# Nanobody design against a Trueperaceae resolvase

The target is a resolvase from Trueperaceae, possibly a single domain of it.

Target sequence: MVVGIDPGRNVGVAFVQPDGRLEQALIITLDQLATLNIPLGATLVVGGGTGSESVQAVLRQRRLAFVVLDEHGTSLEASTLYFRDHPPRGLKRLIPKGLWWPPRPLDDYAAYAIALRYLAPNAGTSCG

Starting nanobody, numbered sequentially along the chain: QVQLQESGGGLVQAGGSLRLSCATSTHLSSFAAVAWFRQAPGKEREFVAVLHVSVNLTDYANSVKNRFTISRDNAKNTVYLQMNSLKPEDTAVYYCAAAKRFRGYYDEDEFDNWGQGTQVTVSS

Nothing here is measured: every structure and every effect on binding comes from a prediction model.

Round 1. Binder Gly104 to Arg, in CDR3. The predicted affinity of this variant comes out behind the reference, which for now is the starting design. Gly104 makes a backbone hydrogen bond to the target's Arg104, whereas the variant has no reliable placement on the target. Glycine may supply a compactness or backbone freedom that arginine lacks. Gly104 stays.

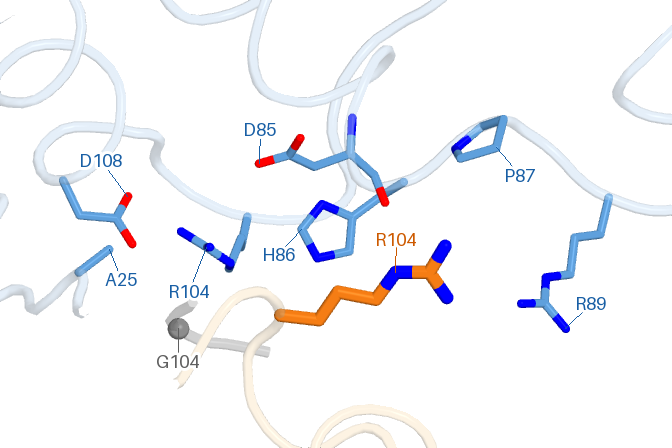
Gly104 to Arg, overlaid on the earlier pose near target Asp85, Arg104 and Asp108, with the old side chain gray, the new one orange and target residues blue. Throughout, dashed lines are the polar contacts of just the one model drawn; the discussion ignores those that don't recur across predictions.

Round 2. Binder Tyr105 to Phe, in CDR3. Modelled affinity increases relative to the reference. The tyrosine only grazes target Tyr82, His86, Pro103 and Arg104, while phenylalanine packs against target Tyr82, Asp85, His86 and Tyr109. Without its hydroxyl, the ring seems to settle closer to these helical and loop residues. Elsewhere, binder Asp107 gains a hydrogen bond to target His86, and binder Val55 loses contact with target Phe15. The Phe105 design becomes the reference.

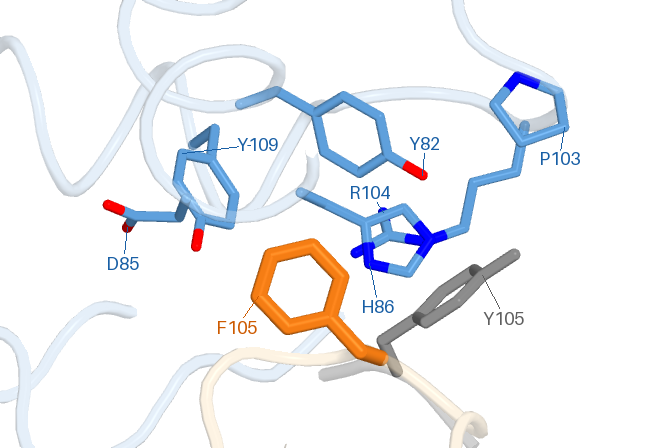
Tyr105 to Phe, with target Tyr82, Asp85, His86 and Tyr109.

Round 3. Binder Arg103 to Leu, in CDR3. The model suggests that this leaves affinity far lower than before. Arg103 lies against target Leu22 and Asp85 and forms a salt bridge with the latter. With leucine, the complex cannot be modelled with confidence. Leucine keeps some hydrocarbon surface, so the loss plausibly comes from giving up arginine's reach and charged tip. The mutation is dropped.

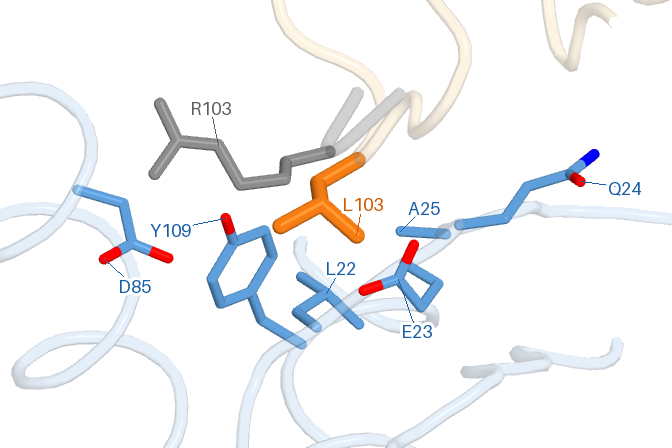
Arg103 to Leu, overlaid on the earlier pose beside target Leu22, Asp85 and Tyr109.

Round 4. Binder Ala32 to Gly, in CDR1. In the prediction, this substitution underperforms the reference. The alanine rests against Gln24, on a target strand, and the glycine variant has no dependable pose. Removing the methyl group may cost a small, close contact, or it may make the loop too flexible. Ala32 is kept.

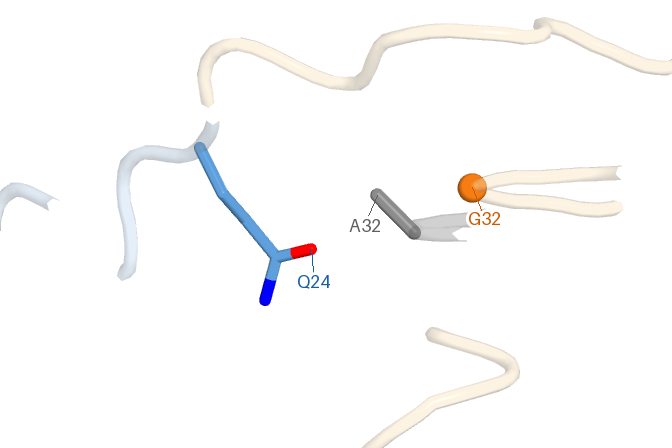
Ala32 to Gly, with target Gln24.

Round 5. Binder Gly104 to Phe. Compared with the reference, this is expected to produce much looser binding. The glycine's backbone hydrogen bond to target Arg104 gives way to an uncertain binding mode. An uncharged ring does not work where arginine also failed, which points toward limited room or a backbone shape that needs glycine. The reference is unchanged.

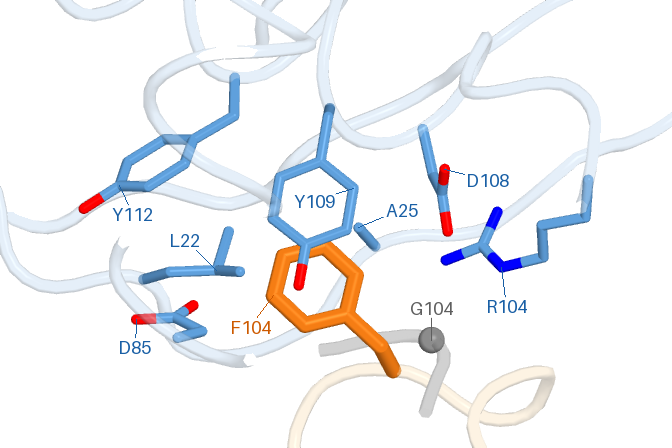
Gly104 to Phe, with target Asp85, Arg104, Asp108 and Tyr109.

Round 6. Binder Arg103 to Val. The computed outcome is a strongly destabilized complex. Arginine's packing on target Leu22 and Asp85 and its salt bridge have no counterpart in the variant, whose position is unresolved. Valine is shorter still than leucine and equally nonpolar, so it probably cannot span the same stretch of target. Arg103 remains.

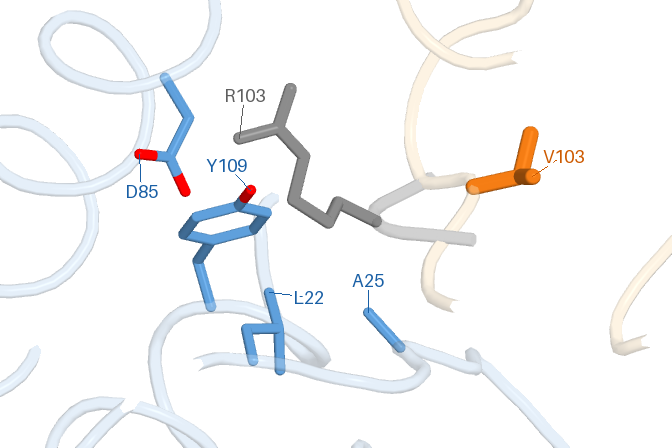
Arg103 to Val, overlaid on the earlier pose beside target Leu22, Asp85 and Tyr109.

Round 7. Binder Gly104 to Glu. Set against the reference, the variant's predicted affinity comes out far behind. Glutamate might in principle pair with target Arg104, to which the glycine backbone bonds, but no trustworthy pose emerges. Positive, aromatic and negative side chains have all lost here, suggesting that the trouble is having a sizeable side chain at all. Glycine is retained.

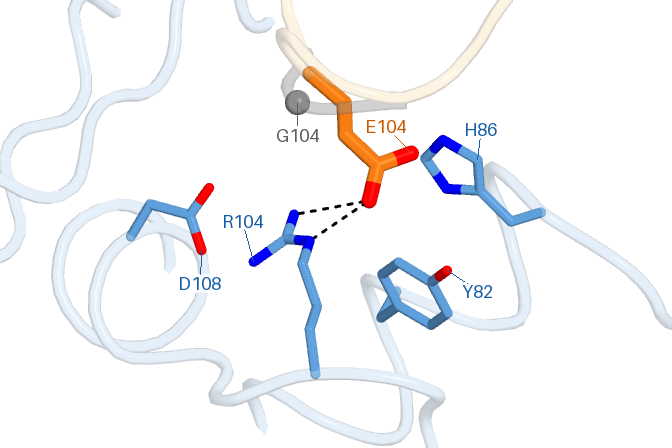
Gly104 to Glu, with target Tyr82, His86, Arg104 and Asp108.

Round 8. Binder Ser54 to Thr, in CDR2. Modelled affinity roughly matches the reference. Serine and threonine both hydrogen-bond to target Gln24. The hydroxyl is conserved, and the extra methyl group apparently neither helps nor interferes. The reference keeps Ser54.

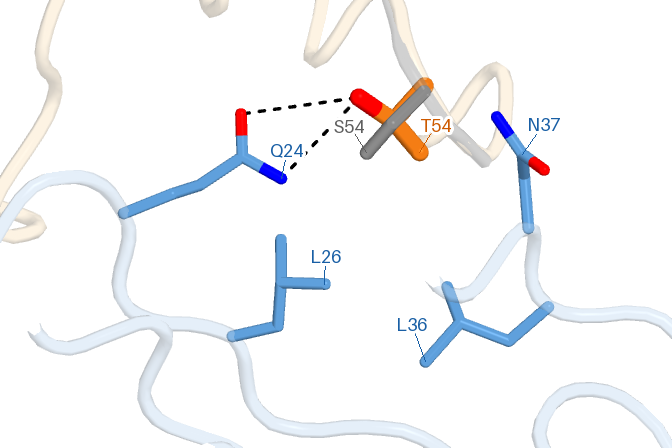
Ser54 to Thr, with target Gln24, Leu26, Leu36 and Asn37.

Round 9. Binder Phe102 to Gln, in CDR3. The model suggests that this mutation leaves affinity much lower than before. Phe102 pairs backbone to backbone with target Glu23 and Ala25, like an added strand, and the glutamine variant is not convincingly placed. Glutamine has the same backbone groups, so these bonds alone do not explain the loss. The ring may help hold the loop in shape for pairing. Phe102 stays.

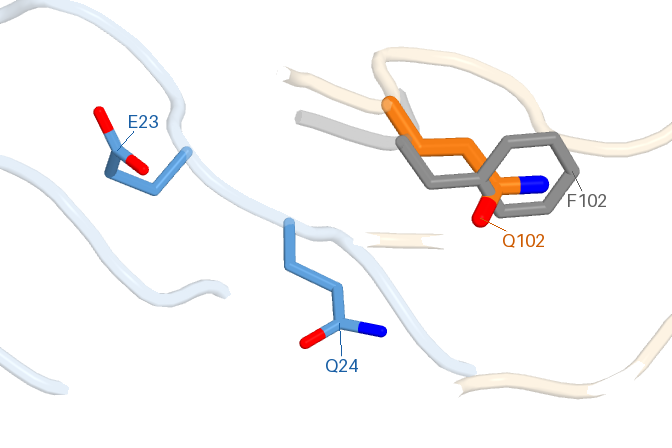
Phe102 to Gln, with target Glu23 and Gln24.

Round 10. Binder His52 to Arg, in CDR2. By prediction, the substitution stands about level with the reference. Arginine preserves histidine's packing on target Leu26 and adds a hydrogen bond to the backbone of target Ala25, while binder Val55 regains target Phe15. However, binder Arg101 loses its packing on target Arg21 and its hydrogen bond to the backbone of target Leu22. The gains and losses may cancel. His52 is kept.

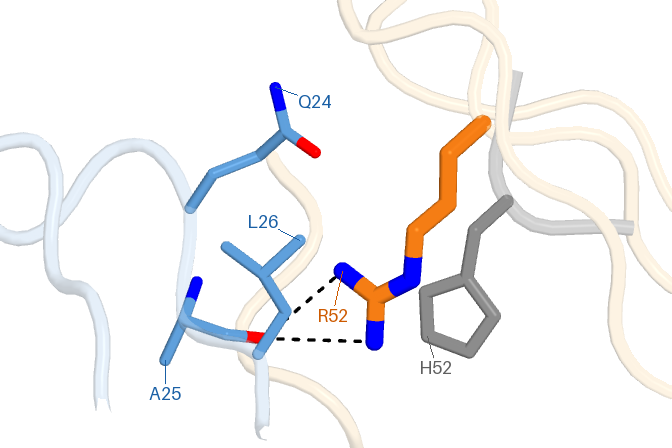
His52 to Arg, with target Gln24, Ala25 and Leu26.

Round 11. Binder Arg101 to Asn, in CDR3. This is predicted to give far looser binding than the reference. Arg101 sits close to the like charge of target Arg21, but it also packs against Arg21 and Glu23 and hydrogen-bonds to the backbone of target Leu22. The asparagine variant has no well-defined pose. The long side chain's contacts appear to be worth more than any relief from repulsion. The mutation is not carried forward.

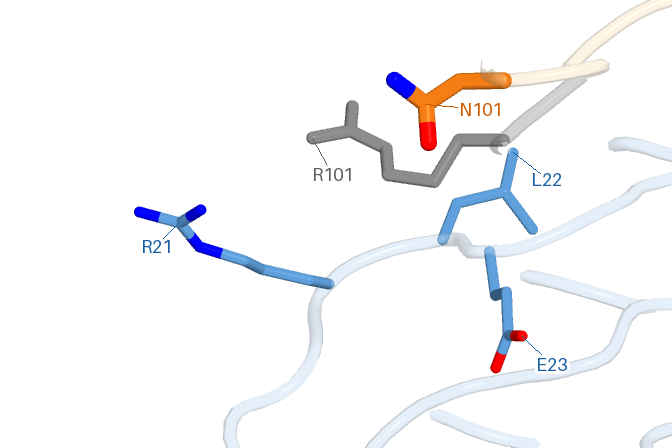
Arg101 to Asn, with target Arg21, Leu22 and Glu23.

Round 12. Binder Leu57 to Val, in CDR2. The computed stability of the complex is essentially unchanged. Leucine packs against target Gln32, and valine touches target Leu26 and Ile28 as well. Meanwhile, the salt bridge between binder Asp109 and target Arg89 disappears, possibly offsetting the broader hydrophobic contact. Leu57 remains.

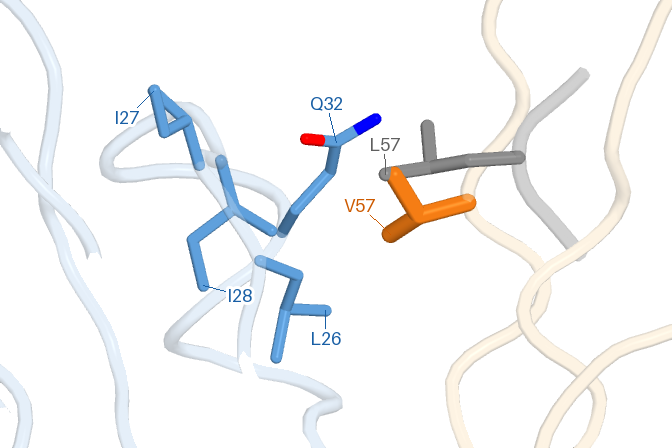
Leu57 to Val, with target Leu26, Ile28 and Gln32.

Round 13. Binder Ser54 to Asn. The variant's predicted affinity comes out ahead of the reference. Asparagine keeps serine's hydrogen bond to target Gln24 and adds one from its own backbone to target Asn37. Threonine made no such addition, so the amide side chain may position CDR2 where it can reach this target loop. The design with Asn54 and Phe105 is the new reference.

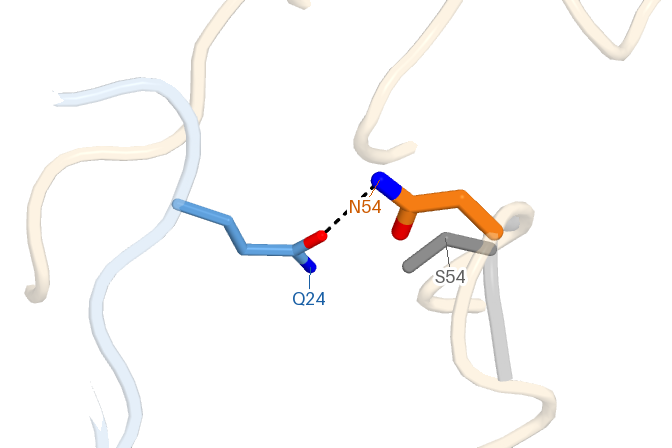
Ser54 to Asn beside target Gln24, with the old binder overlaid on the new pose.

Round 14. Binder Phe105 to Asn. Modelled affinity increases greatly relative to the reference. In that design, phenylalanine packs against target Tyr82 and His86. Asparagine still packs on His86 and forms hydrogen bonds to target Tyr82, His86 and Arg104. The backbone of binder Ala32 gains a bond to target Gln24, while binder Gly104 loses its bond to target Arg104. A compact amide seems to use the polar groups of this patch better than either aromatic residue does. Asn105 joins Asn54 in the reference.

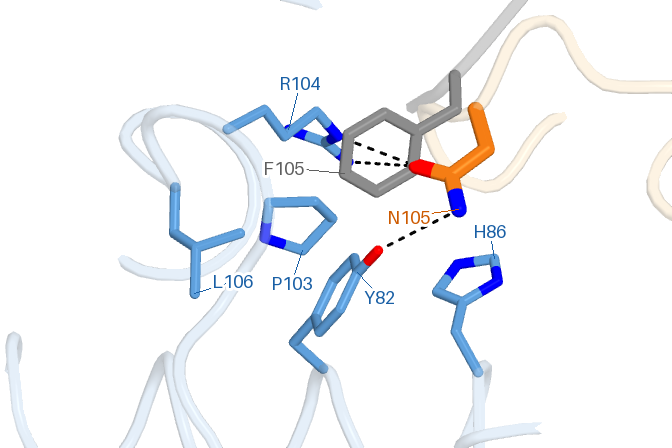
Phe105 to Asn, with target Tyr82, His86 and Arg104.

Round 15. Binder Arg103 to Val, now alongside Asn54 and Asn105. The model suggests that affinity ends up far lower than before. In this reference, Arg103 packs against target Leu22 and Asp85, and its backbone bonds to target His86 and Tyr109. Valine again leaves the pose in doubt. The reference shows no salt bridge at this position, so arginine's length and packing probably matter beyond its charge. Arg103 stays.

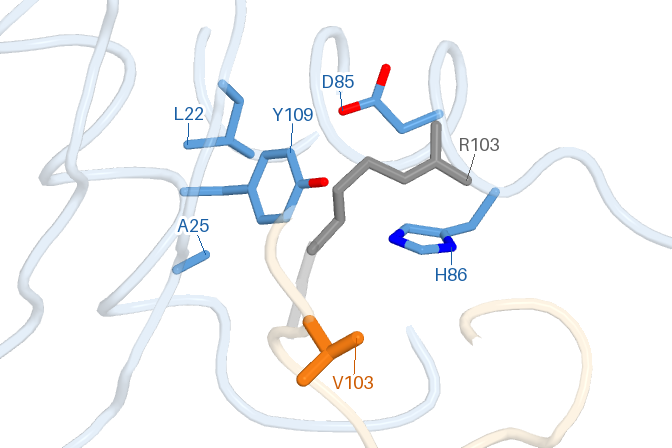
Arg103 to Val, overlaid on the earlier pose beside target Leu22, Asp85, His86 and Tyr109.

The best design is the one from round 14, which differs from the start by Ser54 to Asn and Tyr105 to Asn. Its interface is confidently modelled, and its predicted binding is far better than that of the starting nanobody.

Final sequence: QVQLQESGGGLVQAGGSLRLSCATSTHLSSFAAVAWFRQAPGKEREFVAVLHVNVNLTDYANSVKNRFTISRDNAKNTVYLQMNSLKPEDTAVYYCAAAKRFRGNYDEDEFDNWGQGTQVTVSS

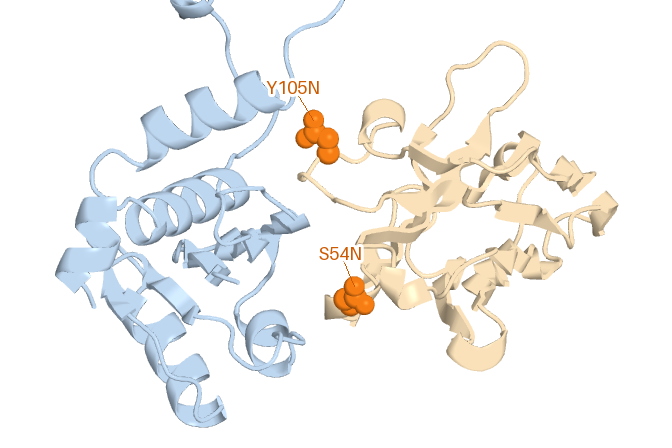
The whole final complex, with the target pale blue, the binder pale orange and the side chains that differ from the start as orange spheres.

The predictions favor a binder whose CDR3 pairs with the target's backbone at Glu23 and Ala25 and also engages the patch around Tyr82 and His86. Binder positions 101 to 105 appear to carry the interface. They call for a long arginine at 101 against target Arg21 and Glu23, phenylalanine at 102 against target Leu26, and another arginine at 103 spanning target Leu22 and Asp85. Glycine is preferred at 104, even though its hydrogen bond proves dispensable. At 105, a small amide that bonds to target Tyr82, His86 and Arg104 does best.

Around this core, the models favor alanine at binder position 32 beside target Gln24, and asparagine at 54, whose backbone reaches target Asn37. The rest of CDR2 looks more tolerant: histidine or arginine serves at 52, and leucine or valine at 57. Binder Val55 adds hydrophobic contact with target Phe15, Leu26 and Leu36, and binder Asp109 pairs with target Arg89, though neither was varied. The changes predicted to weaken binding, and so to avoid, are shortening either CDR3 arginine, replacing the ring at 102 with glutamine, adding a sizeable side chain at 104, and trimming Ala32 to glycine.